The target is a kinase from the fungal group Dothideomycetidae, or possibly one domain of it: MATIKTHDLDLSTLKAFENAAAGHEGVLSDPSGELLIKPCTAAEIDFYQQTLQDHSDFAELMPTFMGTLQLGAPTQAVDPTISHELLETAQDQKDKRLHGAKLATDTAIVLENLEHGFKHANVLDLKLGARLYPEGTAAEKAERLEKVASHTTSASLNFRIAGMKVWNGKTMDVYNKFYGRQFTAENVKDGFSTFFSGLQAGLGRDDAAELLETIEAEIAKVRHALERLESRMFSASLLIVYEGDSGALETKAPTLGEVKQSEEDEEDEEEPPIAFQVKMIDFAHAAWTPGEGKDENVIVGLKNIEKQMDVLISRFVD

The starting design is a 65-residue minibinder: DEEDAKAEEARERLKEVIAVLSERTGRPVTLTLPDNLSERILKRIIILVILYFNVRLDLEDDDDD

Folding the sequences together gives this model.
């Protein structure tokens, strides 16, 4: 049996990855940024697996599922002699990095990193729904979530800006969850304006309008899918990603809306560079619920997001 | 062909990594992957699995809650 040592795994690559990718929430990425691994619940794994099995068309609206990792119950005490090599490697990496986030579960999911392939990924996280917890949630947690929702656009619009980041030409401006919570139904359009503020740095008005229309069409595709399906998804998000580097955006944008039918449906082909992505994420409290009707809580949020896109688009077509 | 052979080699290497980590931790480790992953993706998964265990072992040493 071949023995694997840490030297066989290119430790220099691991060190670079730790410095760039280790986060406080337990989400880790490989050095290229193509994949990520995060702690998850069994419910999230079940949702991905059921979707791939029974709802493959909706799977296209989610990050690509690349696998799961599970640790079973301990069977025997770990031999201290054998573990010294791995412990020494772990200690070396700890000394050379900021502390990684505590991993909360014995299960993890490997997914596509939706930010990969962008020179500077502008990312908007839109938390969906006015009710953000399923039936049976502990009373203290439900009360806390309800209190936050009641003071934000979650209650009024069934969505809120949970966070975003926007390339300004020199650095990435990061807008945390508290930025998103300050909006009202009347001014949340300002958050969308800030998120899309980079469009005119790379595009003329007509190309910017076309990009926004294409993004809105992808949002509508998610809504139409959920209108035809029976699900309950609490605290899931719609993630909008677009190319924030003005030169890269200008290069990518001429292919908007033209090429998707010419792509072959082969799993092992690399996808061409893209200007944007729209996907649903965060399925820890998601389930397919046959017989319970469509998910109005989420669908209303998506409709209201589309209305915000209409406001933006009207600025570019005038 | 040669790309399939490289992907199979990467899958065997991944099985070896999983076995070592399971033996070291004293816990069964199960990795479930889709069929038809390329060598490139499999190599990235190897790195992610090792990094995941390095972070987890670090947390268990410092705080076992």
């Amino acid at each position: 049996m071949a023995t694997i040592k840490t030297h066989d795994l290119d430790l220099s690559t691991l060190k670079a990855f730790e410095n760039a990718a280790a986060g406080h929430e337990g989400v880790l990425s490989d050095p290229s940024g193509e994949l990520l691994i995060k702690p998850c619940t069994a419910a999230e794994i079940d949702f991905y697996q059921q979707t791939l099995q029974d709802h493959s068309d909706f799977a296209e609206l989610m990050p690509t599922f690349m696998g799961t990792l599970q640790l079973g119950a301990p069977t025997q005490a770990v031999d201290p002699t054998i573990s010294h090599e791995l412990l020494e490697t772990a200690q070396d990496q700890k000394d050379k990095r900021l502390h990684g986030a505590k991993l909360a579960t014995d299960t993890a999911i490997v997914l596509e990193n939706l930010e990969h392939g962008f020179k500077h990924a502008n990312v908007l996280d839109l938390k969906l729904g006015a009710r953000l917890y399923p039936e049976g949630t502990a009373a203290e947690k439900a009360e806390r979530l309800e209190k936050v929702a009641s003071h934000t656009t979650s209650a009024s619009l069934n969505f809120r800006i949970a966070g975003m980041k926007v390339w300004n030409g020199k650095t990435m401006d990061v807008y945390n969850k508290f930025y998103g919570r300050q909006f009202t139904a009347e001014n949340v359009k300002d958050g969308f304006s800030t998120f899309f503020s980079g469009l005119q740095a790379g595009l003329g008005r007509d190309d910017a309008a076309e990009l926004l229309e294409t993004i809105e069409a992808e949002i509508a595709k998610v809504r139409h899918a959920l209108e035809r399906l029976e699900s309950r998804m609490f605290s899931a998000s719609l993630l909008i990603v677009y190319e924030g580097d003005s030169g890269a955006l200008e290069t990518k944008a001429p292919t908007l809306g033209e090429v998707k039918q010419s792509e072959e449906d082969e799993e092992d082909e690399e996808e061409p560079p893209i200007a944007f992505q729209v996907k649903m994420i965060d399925f820890a409290h998601a389930a397919w619920t046959p017989g319970e009707g469509k998910d109005e809580n989420v669908i209303v949020g998506l409709k209201n997001i589309e209305k915000q896109m209409d406001v933006l688009i009207s600025r570019f077509v005038d | 062909d040669e790309e399939d052979a490289k992907a199979e080699e990467a899958r065997e290497r991944l099985k070896e990594v999983i076995a070592v980590l399971s033996e070291r931790t004293g816990r069964p480790v199960t990795l479930t992957l889709p069929d038809n992953l390329s060598e490139r993706i499999l190599k990235r998964i190897i790195i992610l699995v090792i990094l995941y265990f390095n972070v987890r072992l670090d947390l268990e040493d410092d705080d076992d809650d």

The site is built mostly from strands. The binder lays a short strand alongside target T68 and Q70, pairing backbone to backbone, while its second helix covers a greasy patch that includes target L28, L35, I37 and L69. Acidic target residues D30, E34 and D106 border the patch. Every structure and binding outcome here comes from computation, and none has been measured.

Would L31→F disrupt binding to the target?

Result: No, predicted binding looks undisturbed. On the binder's strand, L31 rests against target L69. Phenylalanine keeps that contact and also reaches target G67, T68 and V110. There seems to be room for a ring but no reward for it, so the starting design remains the parent, the design from which the next mutant is made.

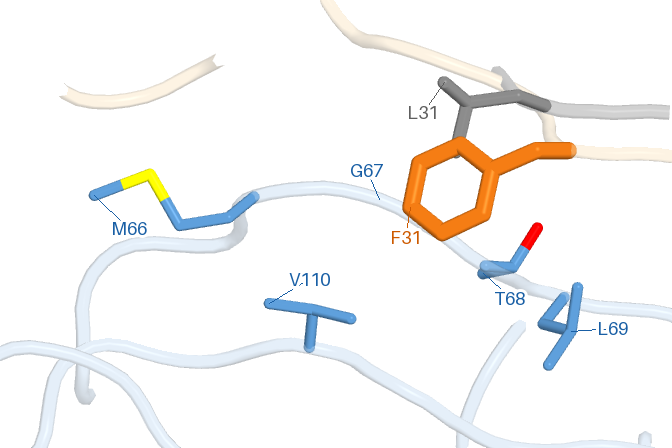
L31→F near target G67, T68, L69 and V110, with the old side chain in gray, the new one in orange and target residues in blue. Each close-up shows one of several predicted models, with close polar atoms joined by dashes; a bond that most other predictions lack is treated as absent in the text.

What is the verdict on P28→K?

Result: Neutral, by prediction. This binder loop residue hydrogen-bonds to target G72, backbone to backbone. Lysine preserves the bond but gives up proline's packing against target G72 and T75, which suggests that the packing is dispensable. The parent stays.

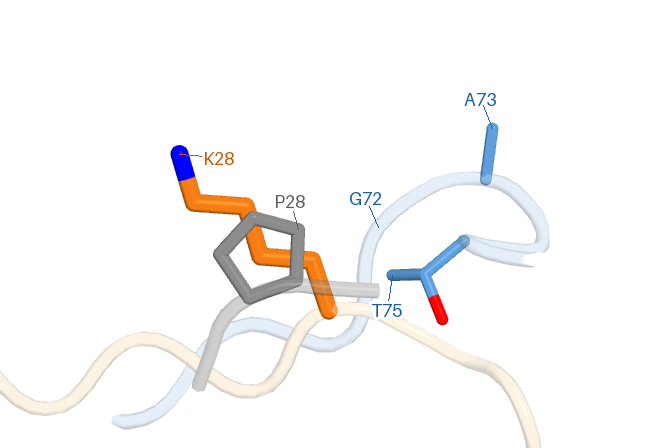
P28→K beside target G72, A73 and T75.

What is the expected affinity change for R24→K?

Result: None to speak of. The pose shifts, but neither the arginine nor the lysine, in the binder's first helix, holds a steady contact with the target. This conservative swap is not kept.

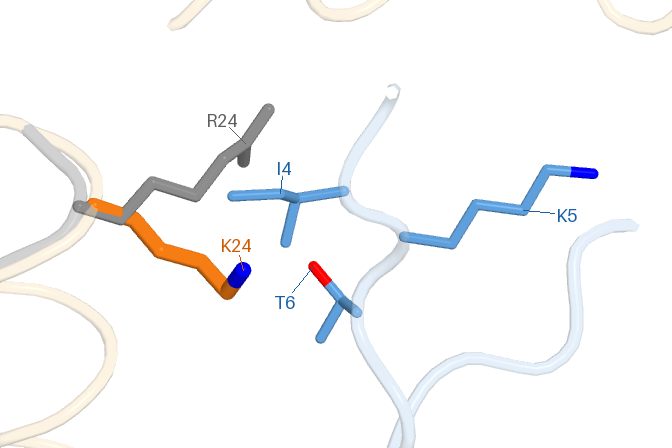
R24→K near target I4, K5 and T6, with the old binder overlaid on the new pose.

Would G26→P/D62→Y disrupt binding?

Result: Yes, binding is predicted to weaken, and the mutant is dropped. Binder G26, in a loop, hydrogen-bonds through its backbone to target T75, whereas proline only grazes target P74 and T75. Position 62, in the binder's third helix, has no lasting contact either way. Proline lacks a backbone NH and cannot adopt many of glycine's conformations, so it is the likelier cause, though neither mutation is tested alone.

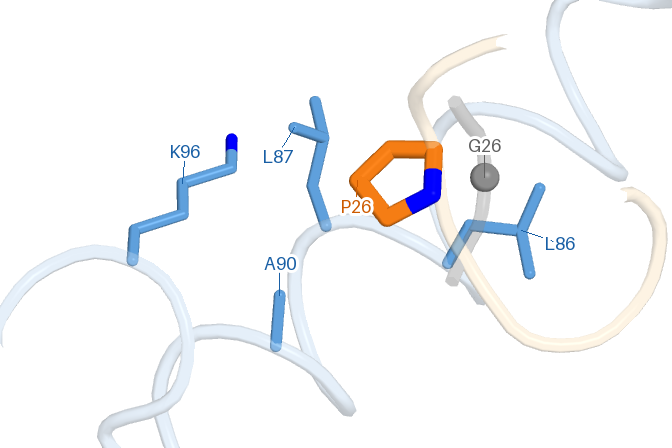
G26→P with target L86, L87, A90 and K96, the old binder overlaid on the new pose.

What is the verdict on P34→R?

Result: Beneficial for predicted binding, and this mutant becomes the parent. In the loop after the binder's strand, P34 leans on target F65 and M66. Arginine still packs against M66, and as the pose shifts it forms hydrogen bonds to the backbones of both target residues. The bond to M66 uses the binder's own backbone, so part of the gain may come simply from removing proline.

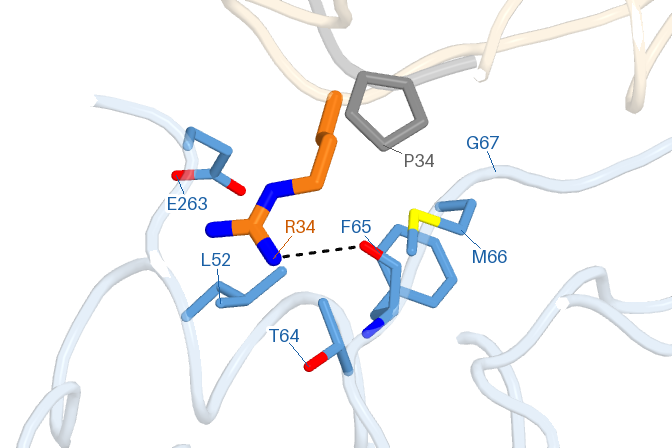
P34→R beside target T64, F65, M66 and G67.

What is the expected affinity change for D65→R?

Result: Essentially none. The binder's last residue loses a salt bridge to target R181, and arginine finds no regular partner. Binder I50 also slips off target L9. An ion pair at a presumably mobile chain end seems to be worth little, and the parent is unchanged.

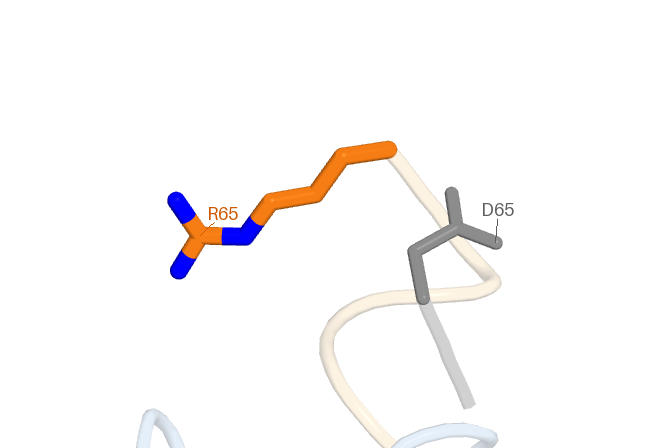
D65→R with the old binder overlaid on the new pose and no target residue close enough to draw.

Would V20→E/I46→R/L51→M disrupt binding?

Result: No, it enhances predicted binding, and all three mutations carry forward. In the binder's first helix, E20 meets target I4, where valine had no steady contact. In the second helix, position 46 stays clear of the target, while M51 keeps leucine's contact with target L14 and trades target L28 for L9. Binder I50 also gains target I4, and binder Y52 gains target L28. Flexible methionine may help the helix settle, but the credit cannot be divided.

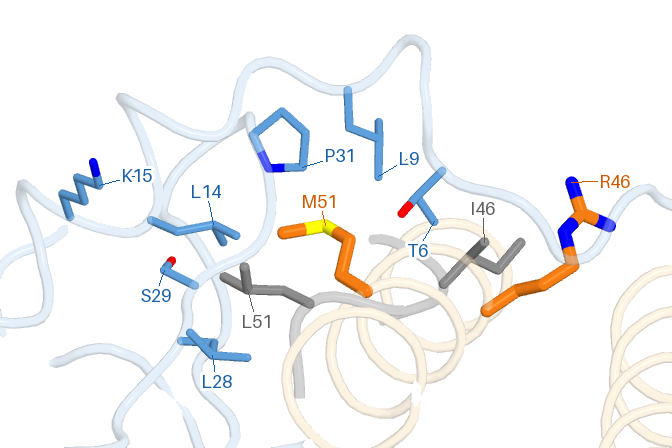
L51→M and I46→R with target L9, L14, L28 and P31.

What is the verdict on L31→S/S38→N/R56→F?

Result: Detrimental in the model, so the parent stands. On the binder's strand, serine merely brushes target T68 and L69, where leucine packed against L69. Binder loop position 38 stays marginal, skimming target E266 instead of E264. In the second helix, F56 settles against target A101 and L103, replacing arginine's faint contacts. Losing the strand's hydrophobic side chain is a plausible cause, though it is not isolated.

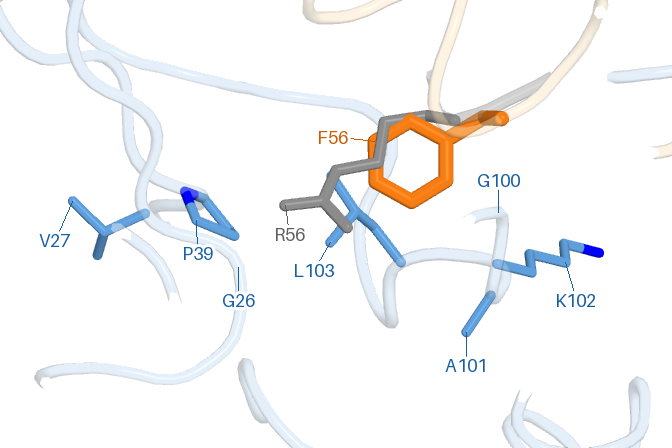
R56→F near target A101, K102 and L103.

What is the expected affinity change for T32→P?

Result: Nothing appreciable. Proline often damages a strand, yet this binder position retains backbone hydrogen bonding with target T68, presumably through its carbonyl oxygen. The pose moves and binder E20 leaves target I4. The mutation is not adopted.

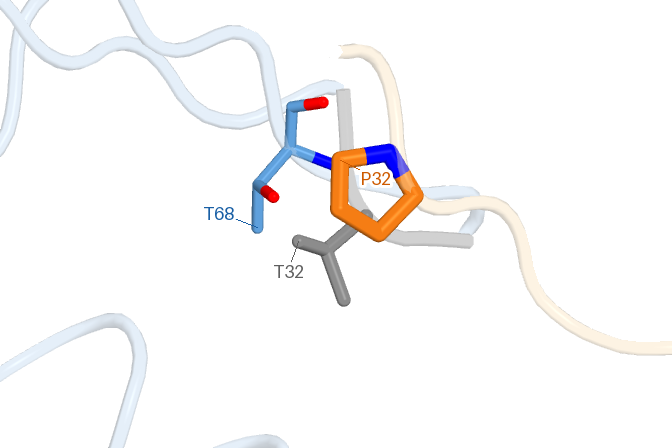
T32→P opposite target T68.

Would R34→P/N54→E/V55→K disrupt binding?

Result: Yes, modelled binding suffers, and the parent is retained. Restoring proline at binder position 34 removes the hydrogen bonds to target F65 and M66. In the second helix, E54 loses asparagine's contact with target T6, while K55 lies against target L28 as valine did. Binder E20 and I50 also let go of target I4, and binder M51 replaces Y52 on target L28. The earlier gain from P34→R alone points to the reversal, although the other mutations may contribute.

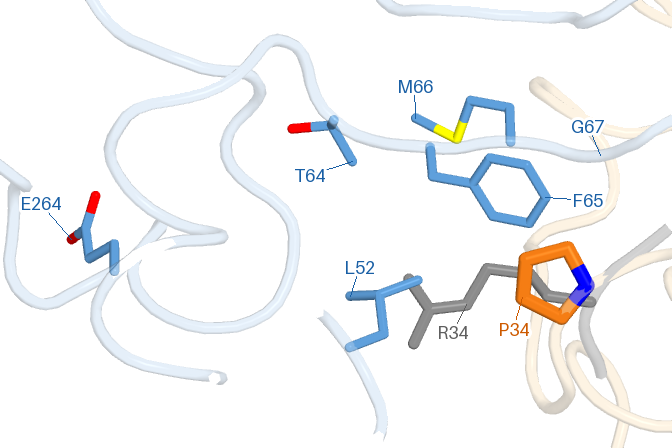
R34→P beside target T64, F65, M66 and G67.

What is the verdict on E3→D/L48→Q?

Result: Strongly detrimental to predicted binding, and the mutant is discarded. L48, in the binder's second helix, nestles among target S29, D30, L35, L36 and I37. Glutamine hydrogen-bonds to the backbone of target L28 and D30 but loses target L35 and L36. Binder I41 also comes off target L35, and contacts loosen at binder G26 and R44. In the first helix, E3→D just ends a close approach to the like-charged target E267. That looks harmless, so the likely culprit is a polar amide in a hydrophobic pocket.

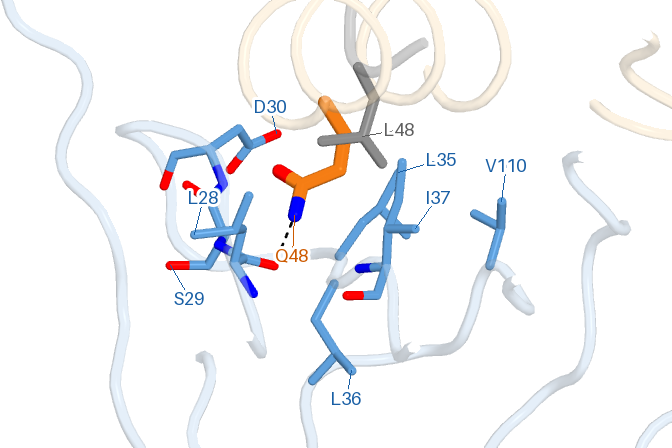
L48→Q among target L28, S29, D30, L35, L36 and I37.

What is the expected affinity change for V17→M/I50→N?

Result: Little or none. Binder V17 and I50, on the first and second helices, both touch target I4. Neither replacement holds a contact, and binder E20 loses that same partner. Packing on target I4 therefore looks optional. The parent stays.

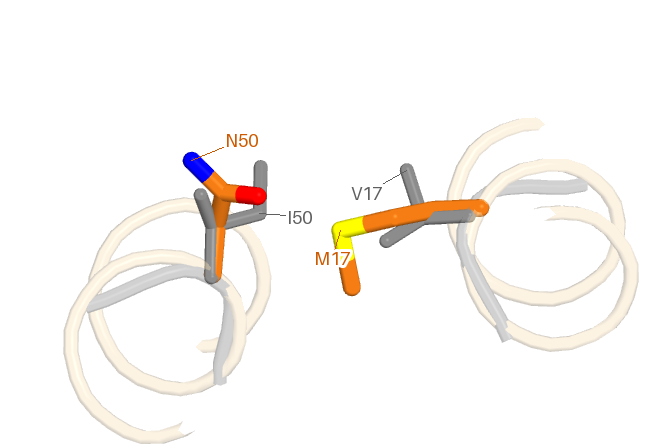
I50→N and V17→M with the old binder overlaid on the new pose and no target residue near enough to draw.

Would N54→T disrupt binding?

Result: No, computed binding is about the same. N54, in the binder's second helix, sits against target T6, and threonine gives this up at no evident cost. It appears to be another peripheral contact, and the mutation is not kept.

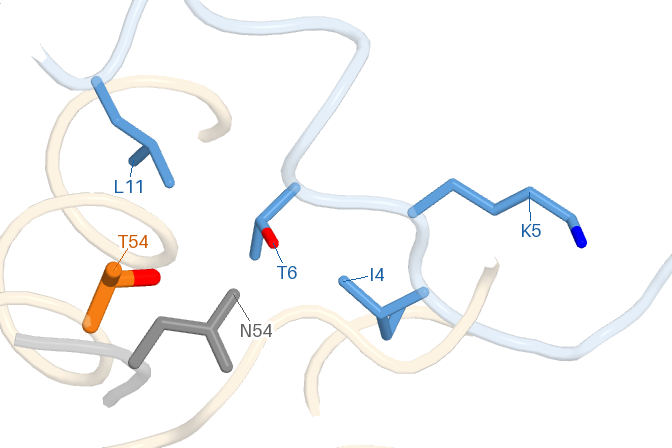
N54→T near target I4, K5, T6 and L11.

What is the verdict on R44→L/F53→V?

Result: Beneficial, by prediction, and this mutant is the new parent. Both positions lie in the binder's second helix. R44 formed salt bridges with target D30 and E34 and a hydrogen bond to target S32, while leucine keeps only the packing on the two acids. F53 lay against target L69 and L71, while valine scarcely reaches L69.

These losses do not explain a gain. In the shifted pose, however, binder Y52 packs against and hydrogen-bonds to target D106, which loses its salt bridge to binder R27. Smaller side chains may let the helix seat better, but neither mutation can be credited alone.

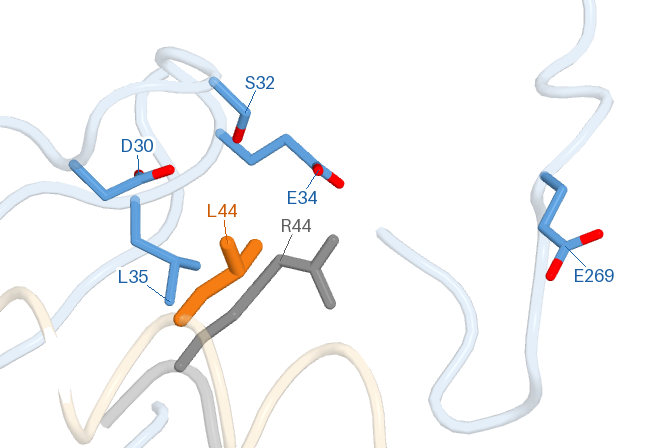
R44→L beside target D30, S32, E34 and L35.

What is the expected affinity change for V55→K/D65→S?

Result: None of note, so the parent holds. In the binder's second helix, lysine maintains valine's contact with target L28, probably through its hydrocarbon stem. The binder's terminal residue has no steady partner before or after, and binder L57 leaves target L71 without an apparent penalty.

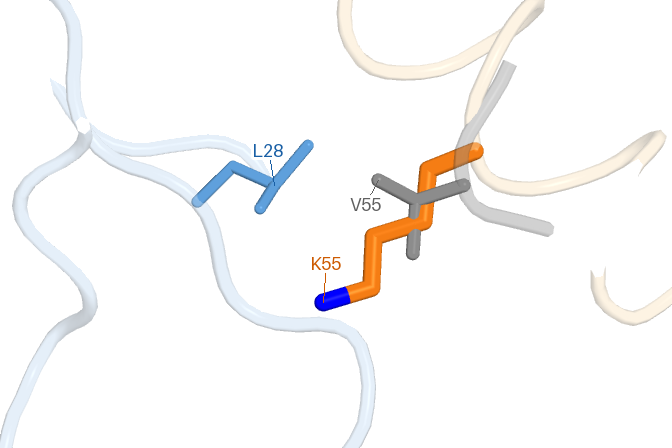
V55→K beside target L28.

The best design overall carries V20→E/P34→R/R44→L/I46→R/L51→M/F53→V. Its interface is confidently modelled, and it is predicted to bind far better than the start.

Its sequence is: DEEDAKAEEARERLKEVIAELSERTGRPVTLTLRDNLSERILKLIRILVIMYVNVRLDLEDDDDD

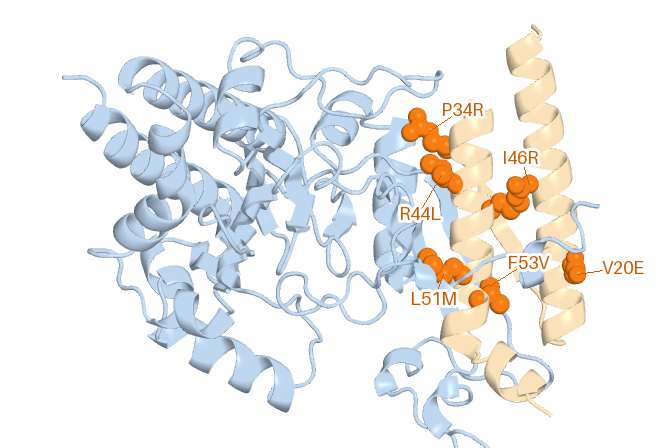
The final complex, with the target in pale blue, the binder in pale orange and side chains that differ from the start as orange spheres.

So what does this target want? The predictions favor a binder that pairs with its exposed backbone, with binder positions 28, 30, 32 and 34 bonding to target G72, Q70, T68 and M66 respectively. On the binder, arginine beats proline at 34, and either leucine or phenylalanine serves at 31. Proline needs judging site by site: it is tolerated at 28 and 32, but features in a weaker mutant at 26.

They also favor a helix with a hydrophobic face. Binder L48 fills the pocket at target L35, L36 and I37, binder M51 covers target L14 and L28, and binder Y52 combines ring packing with a hydrogen bond to target D106. Leucine at binder position 44 and valine at 53 are favored as a pair, even at the cost of salt bridges, while contacts with target I4 or from the binder's tail seem to add little. The changes to avoid are proline at binder position 34 and, judging from combined mutants, proline at 26 and polar side chains at 31 and, above all, 48.